Editing a nanobody against a bacterial DUF3375 family protein

The target is a bacterial DUF3375 family protein, or possibly one domain of it: MALDYTTLDILRQNHPAWRLLRAQHAPLVASFLHRVFIVPNVRILSQADLVEALEDELFALRQQQGADLFPGTAQNYLNDWADNEKGWLRKFYPEGTDEPHFDLTAATEKALSWLEGLTE

The starting nanobody, numbered sequentially along its chain like the target, is: QVQLQESGGGLVQPGGSLRLSCSASGSLSDFLRVGWYRQALGKQRELVANIGSGGYTRYIDSVKGRFTISRDNAKNMVYLQMNSLKPEDTAVYFCNARRYGPRRGSLFADYWGQGTQVTVSS

Predicted starting complex, target first:
């Protein structure tokens, strides 16, 4: 498929990877998801583990960058990132557990891989 | 590796109080969360309370309002103040420190103390 103007305009509007890279909180989303999924090579994380890690990340960022920067809770952000409109996380319930779990979507994996390429 | 040592357990009557202490052999500042778990006879180990490096606390519902967790990073100590104790609080209490793990395939690495017995009975 060619990278013509029309195709790229549709991708810019609709593709979750492009939307992630242009999101207001892209630095939070990308850095956090990279640290908890990519660095330890973990494909699936429980909601409890993600909330625990994100709560500490948000606390640190608010201390450094200002208390108003991230007004939502960790749970709010995780649910938002897994919302169909965002498509950055997939939320599901594994067999044998009553707790939600999350993995990265393919779009997010692509965006994070591209960002790693920029820093190398 | 950090080594954790609990103290402060014992026998107490219902309605009484105990203060558990956990001493760490190394710096707790590198740990995401430190806290207390308990294991009653015939049951699985369960979270009681934990506290993050920035002071955010989490408690299970059955101890909210009765237990207070705190940490002193300068002394490498974690404390659990247990008030209004009930027989169902009887368990071995374990200190836990959790950090991001260095091993692939696991987000966290957990370190555990040997446990201290808390018995609440009339």

Every structure and every effect on binding here is a computer's prediction, not a measurement.

1. We begin with R58Y+F108R. The binder's Arg58, in CDR2, forms a salt bridge with target Glu55, and its Phe108, in CDR3, rests against target Asp49. This mutant is predicted to bind much less strongly than the parent, our starting design. It cannot be placed reliably on the target. Losing either the charge pair or the aromatic contact could be responsible.

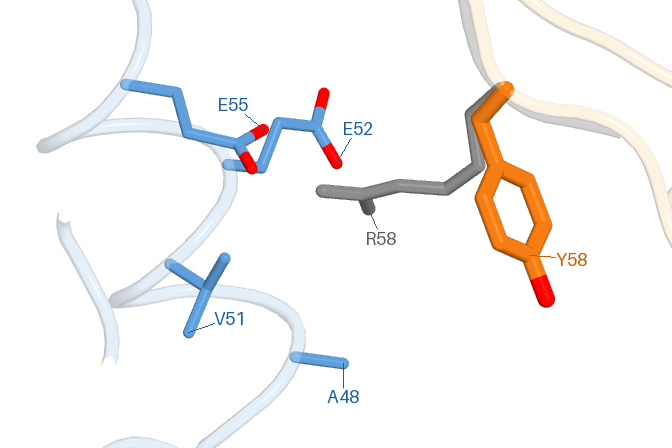
R58Y is overlaid on the parent's pose near target Glu52 and Glu55, with the old side chain gray, the new one orange and target residues blue. Each close-up shows one of several predicted models, with close polar atoms joined by dashes; some don't hold up in repeat predictions, and the text doesn't count them.

2. Next comes Y56R+L107F. The binder's Tyr56, in CDR2, lies against target Glu55 and hydrogen-bonds to it, while Leu107, in CDR3, nestles against target Val36 and Leu45. The modelled interface binds worse, and its arrangement becomes uncertain. A phenyl ring may fit that hydrophobic patch poorly, though we cannot separate the two edits.

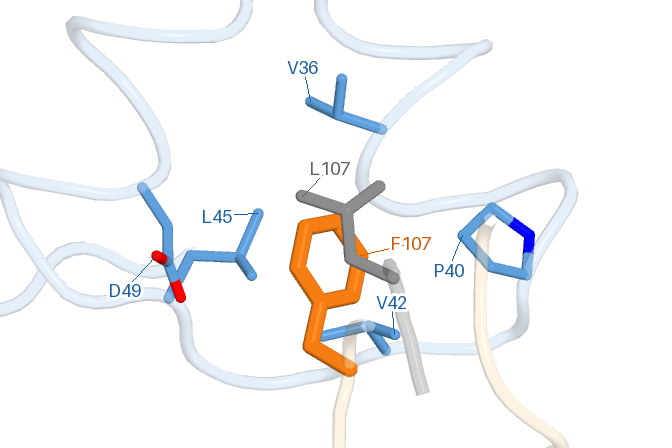
L107F is shown with target Val36, Leu45 and Asp49.

3. Y56F removes only the hydroxyl from the binder tyrosine that hydrogen-bonds to target Glu55. With this edit, predicted affinity rises, and the mutant becomes the parent. Phe56 merely grazes Glu55, so the hydrogen bond appears dispensable, but the contacts do not explain the gain.

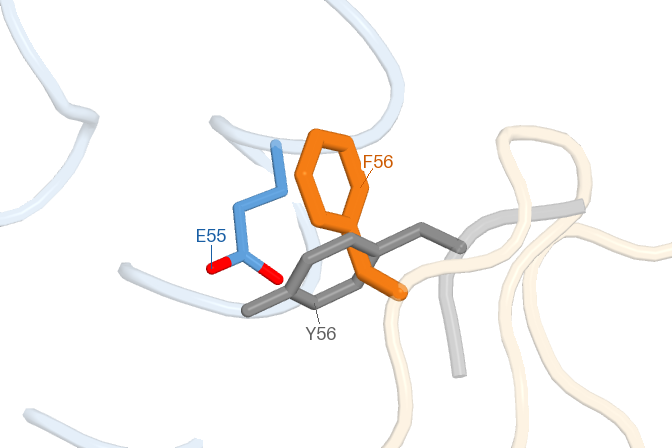
Y56F is shown beside target Glu55.

4. G54F puts a ring on a CDR2 glycine that just brushes target Phe59. The mutant seems, in the model, to bind far less strongly than the parent. No dependable placement emerges. Perhaps the loop, as it sits in this parent, cannot accommodate the bulk.

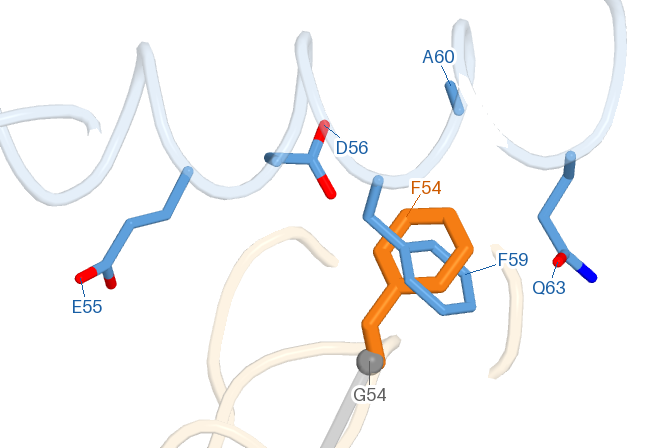
G54F is overlaid on the parent's pose near target Asp56 and Phe59.

5. Now we take L32H+G54F. The binder's Leu32, in CDR1, leans on target Glu52 and Asp56, and Gly54 again lies at the edge of target Phe59. For this mutant, computed binding is worse. Its position is also uncertain, so the histidine apparently is not enough to make the ring useful.

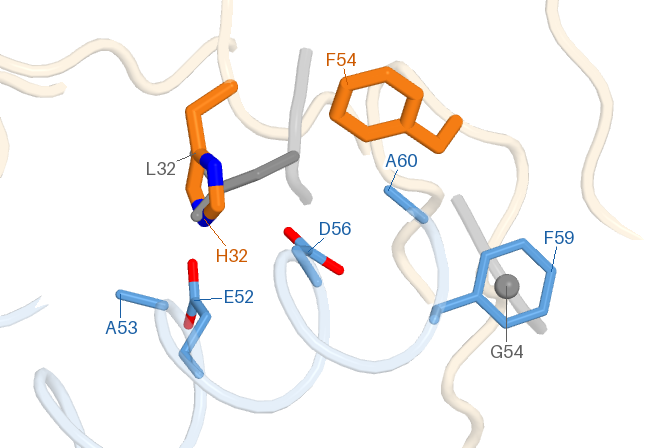
L32H+G54F is shown with target Glu52, Asp56 and Phe59.

6. In R33H+N50R, the binder's Arg33, in CDR1, starts out against target Glu52 and salt-bridged to target Glu55, while Asn50, in CDR2, hardly reaches Glu52. Predicted affinity falls sharply, with no trustworthy structure for the complex. Histidine is shorter than arginine and mostly neutral, and an arginine added elsewhere may be unable to stand in.

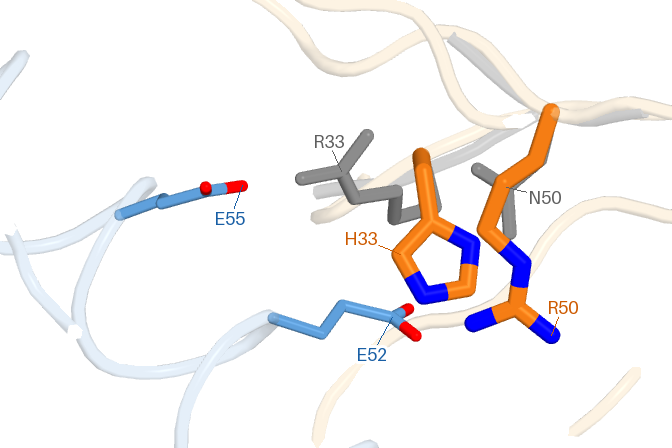
R33H+N50R is overlaid on the parent's pose near target Glu52 and Glu55.

7. Here is L32H alone, replacing the binder leucine that contacts target Glu52 and Asp56. This mutant is expected to bind about as strongly as the parent, which we keep. His32 retains only the Asp56 contact. Binder Tyr100 gains a hydrogen bond to Asp56 as binder Ser53 loses one, and binder Phe56 settles against target Glu55. The changes plausibly cancel.

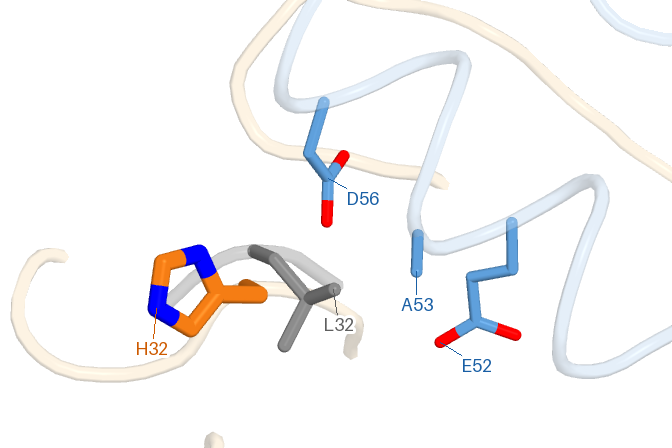
L32H is shown with target Glu52, Ala53 and Asp56.

8. L32H+G52R repeats that leucine edit and replaces the binder's Gly52, a CDR2 residue with no lasting target contact. The interface is predicted to bind far better, and both edits carry forward. Binder Arg52 forms salt bridges with target Glu55 and Asp56, lies along target Glu52 and hydrogen-bonds to its backbone. His32 also contacts and hydrogen-bonds to Glu52.

Around them, binder Arg33 switches its salt bridge from Glu55 to Glu52, binder Phe108 reaches Glu52, and binder Tyr100 again takes over from Ser53 at Asp56. Since L32H alone changes little, the arginine probably drives the gain, perhaps with the histidine's help. Its long, positive side chain suits this cluster of acids.

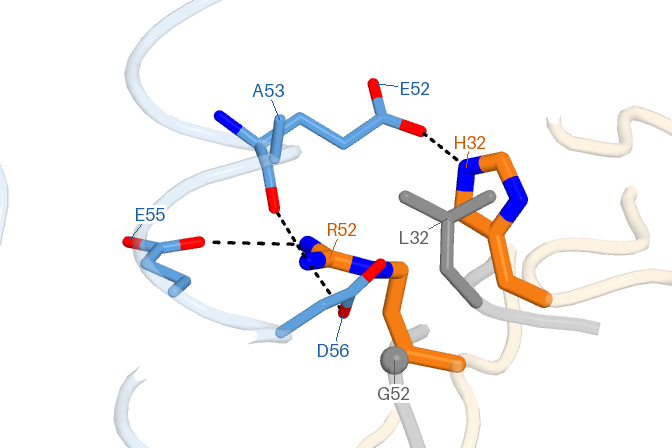
L32H+G52R is shown with target Glu52, Glu55 and Asp56.

9. Y100V+L107V shrinks two CDR3 side chains. The binder's Tyr100 covers target Ala53 and hydrogen-bonds to target Asp56, and Leu107 meets target Val36 and Leu45. With these edits, modelled affinity drops steeply, and the binder has no clear placement. Valine may be too short at either site, and it cannot supply the tyrosine's hydrogen bond.

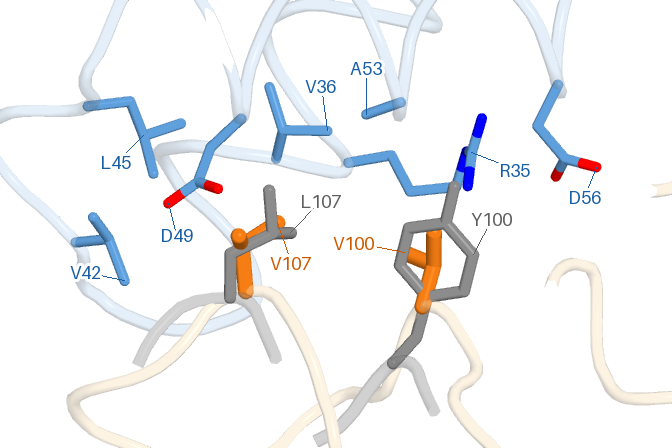
Y100V+L107V is shown with target Val36, Leu45, Ala53 and Asp56.

10. G54E returns to the binder glycine that skims target Phe59. The mutant appears, by prediction, to bind about as strongly as the parent, and is not kept. Glu54 lies against Phe59 but brings its negative charge close to target Asp56. Repulsion may offset the added contact.

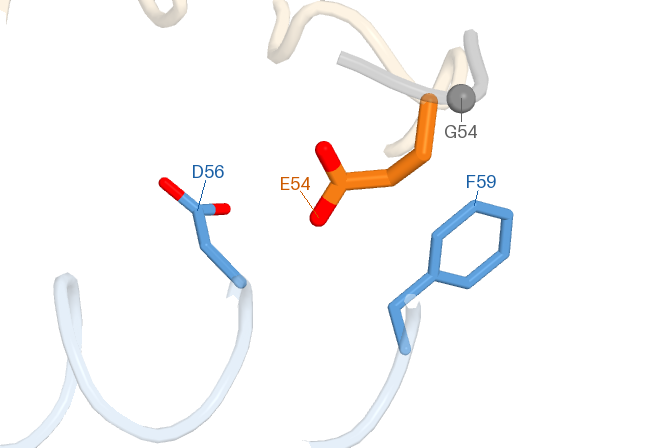
G54E is shown with target Asp56 and Phe59.

11. R98E+G105E changes CDR3, where the binder's Arg98 forms salt bridges with target Asp49 and Glu52, and Gly105 makes a backbone-to-backbone hydrogen bond with target Pro40. For this mutant, the computed interface binds much worse and cannot be modelled with confidence. Reversing a charge that faces two acids is a likely cause, although the glycine edit may contribute.

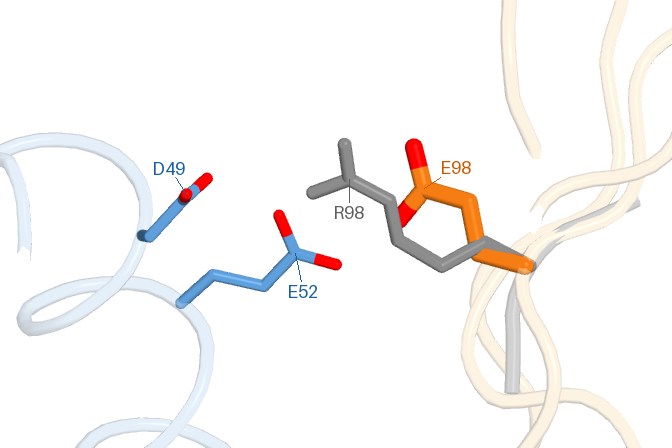
R98E is overlaid on the parent's pose beside target Asp49 and Glu52.

12. R104T+S106P alters the same loop. The binder's Arg104 only brushes target Pro40, and Ser106 is in faint contact with target Pro40 and Val42. Predicted affinity falls a long way. Thr104 still brushes Pro40, Pro106 makes no lasting contact, and binder Tyr100 comes away from target Ala53. Proline may distort the loop, or the lost positive charge may matter.

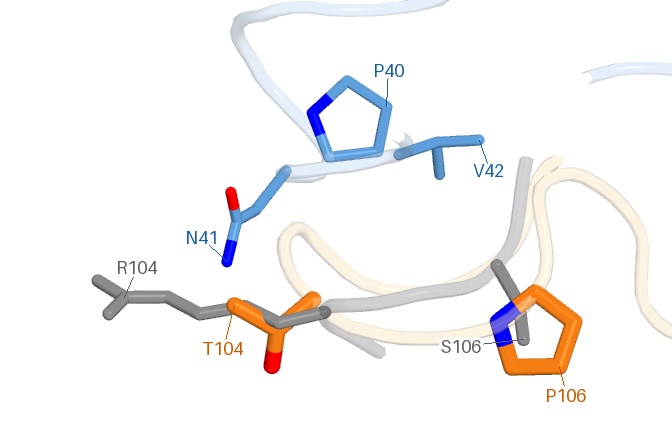
R104T+S106P is shown with target Pro40, Asn41 and Val42.

13. R104V+G105T replaces the same arginine and the binder glycine whose backbone bonds to target Pro40. This mutant is expected to bind less strongly than the parent. Thr105 keeps the backbone bond, and Val104 grazes target Pro40 and Asn41, so the contacts offer little explanation. Arginine's charge or glycine's flexibility may be what is missing.

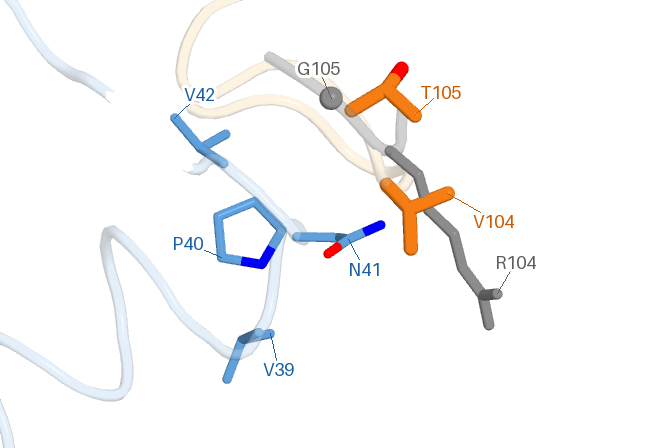
R104V+G105T is shown with target Pro40, Asn41 and Val42.

14. G54F+S106Y adds rings at two lightly engaged binder positions, Gly54 by target Phe59 and Ser106 by target Pro40 and Val42. The modelled interface binds better, and this mutant becomes the parent. Phe54 rests against Phe59, Tyr106 remains peripheral, and binder Arg52 loses its close fit along target Glu52 while keeping its polar bonds.

Pairing two aromatic rings is chemically attractive, yet G54F fared poorly earlier. Arg52 may now hold CDR2 where the ring fits, or Tyr106 may supply the benefit, so neither edit gets sole credit.

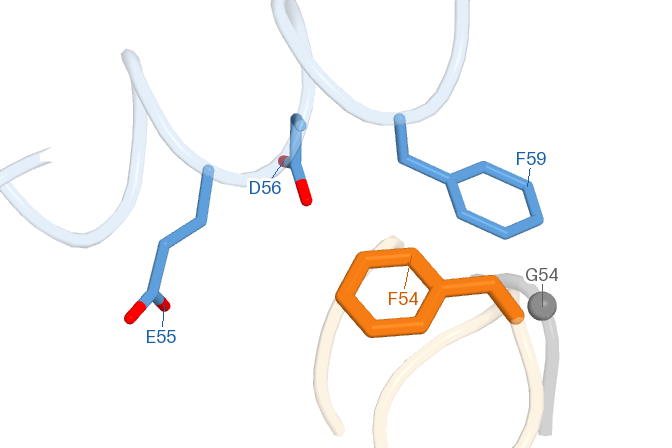
G54F is shown with target Glu55, Asp56 and Phe59.

15. Consider Y100F+L107P. The binder's Tyr100 lies over target Ala53 and Asp56, hydrogen-bonding to the latter, while Leu107 sits on target Val36 and Leu45. Computed affinity falls heavily, and the complex has no reliable arrangement. Phenylalanine lacks the bonding hydroxyl, and proline shortens the side chain and constrains the backbone. Either could account for the loss.

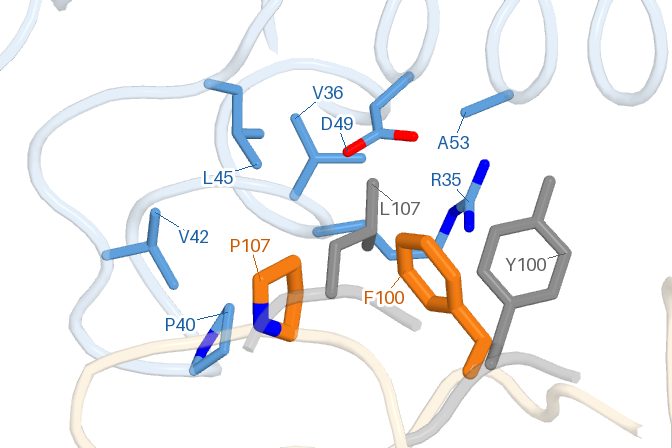
Y100F+L107P is shown with target Val36, Leu45 and Ala53.

16. R52G+R98K edits two binder arginines. Arg52 bridges target Glu55 and Asp56 and bonds to the target backbone at Glu52, while Arg98 bridges target Asp49 and Glu52. The mutant is predicted to bind far less strongly than the parent. Gly52 has no lasting contact, Lys98 scarcely reaches Glu52, and the binder shifts.

Its His32 moves its hydrogen bond from Glu52 to Asp56, and its Arg33 gains a bridge to Asp56. Its Tyr100 loses both the Asp56 bond and the contact with target Ala53. The arginines probably set the binder's position, and lysine's charge alone does not preserve the bridges here.

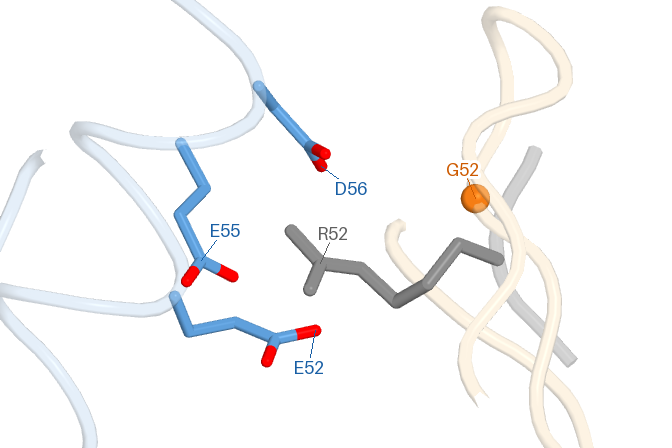
R52G is shown with target Glu52, Glu55 and Asp56.

17. L107F, on its own, enlarges the binder leucine that meets target Val36 and Leu45. For this mutant, predicted binding is much worse. Phe107 keeps both contacts and adds target Ala53, and binder Arg52 regains its fit along target Glu52. Those additions do not explain the loss, but the rigid ring may strain the fit.

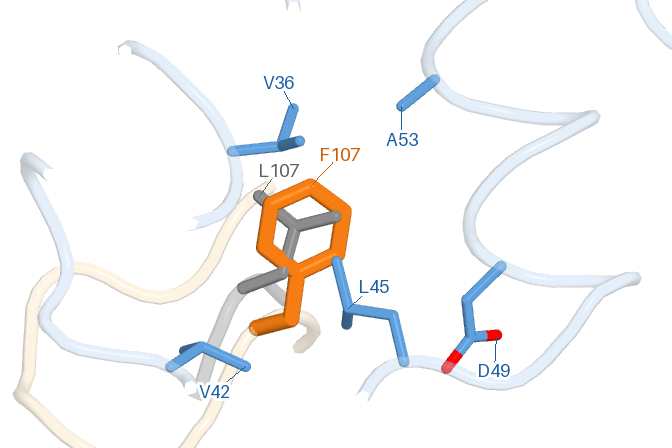
L107F is shown with target Val36, Leu45 and Ala53.

The best design overall is mutant 14, carrying L32H+G52R+G54F+Y56F+S106Y. It has a confidently modelled interface and is predicted to bind far better than the start.

Its sequence is: QVQLQESGGGLVQPGGSLRLSCSASGSLSDFHRVGWYRQALGKQRELVANIRSFGFTRYIDSVKGRFTISRDNAKNMVYLQMNSLKPEDTAVYFCNARRYGPRRGYLFADYWGQGTQVTVSS

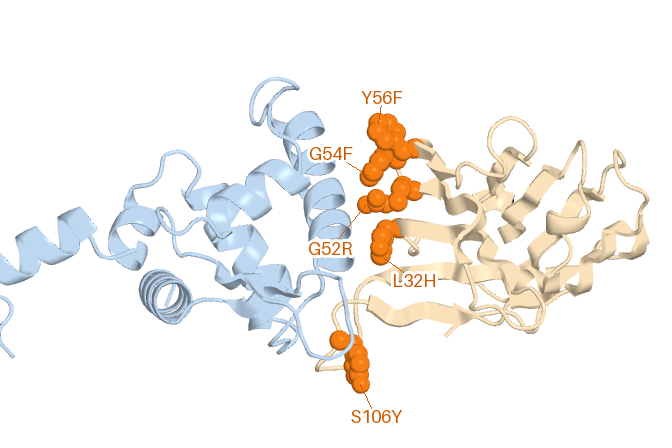
The final complex shows the target in pale blue, the binder in pale orange and the side chains that differ from the start as orange spheres.

So what does this target want? The predictions favor positive and hydrogen-bonding side chains facing its helical acids, Asp49, Glu52, Glu55 and Asp56. On the binder, that means arginines at 33, 52 and 98, supported by His32 and Tyr100, with Phe108 lying against the same acidic surface. Arg58 is also worth retaining, though its edit is never tested alone.

At the nonpolar edges, the predictions favor leucine at binder position 107 for target Val36 and Leu45, and a CDR3 backbone that meets target Pro40, with Arg104 and Gly105 left in place. Binder Phe54 suits target Phe59, but is favored only alongside His32, Arg52 and Tyr106. At binder position 56, phenylalanine is preferred to tyrosine.

They argue against removing the binder's central arginines, setting acids against acids, and making Leu107 larger or smaller. Prolines in CDR3 are suspect too, though much of this evidence comes from paired edits. Extra contacts alone do not promise better predicted binding.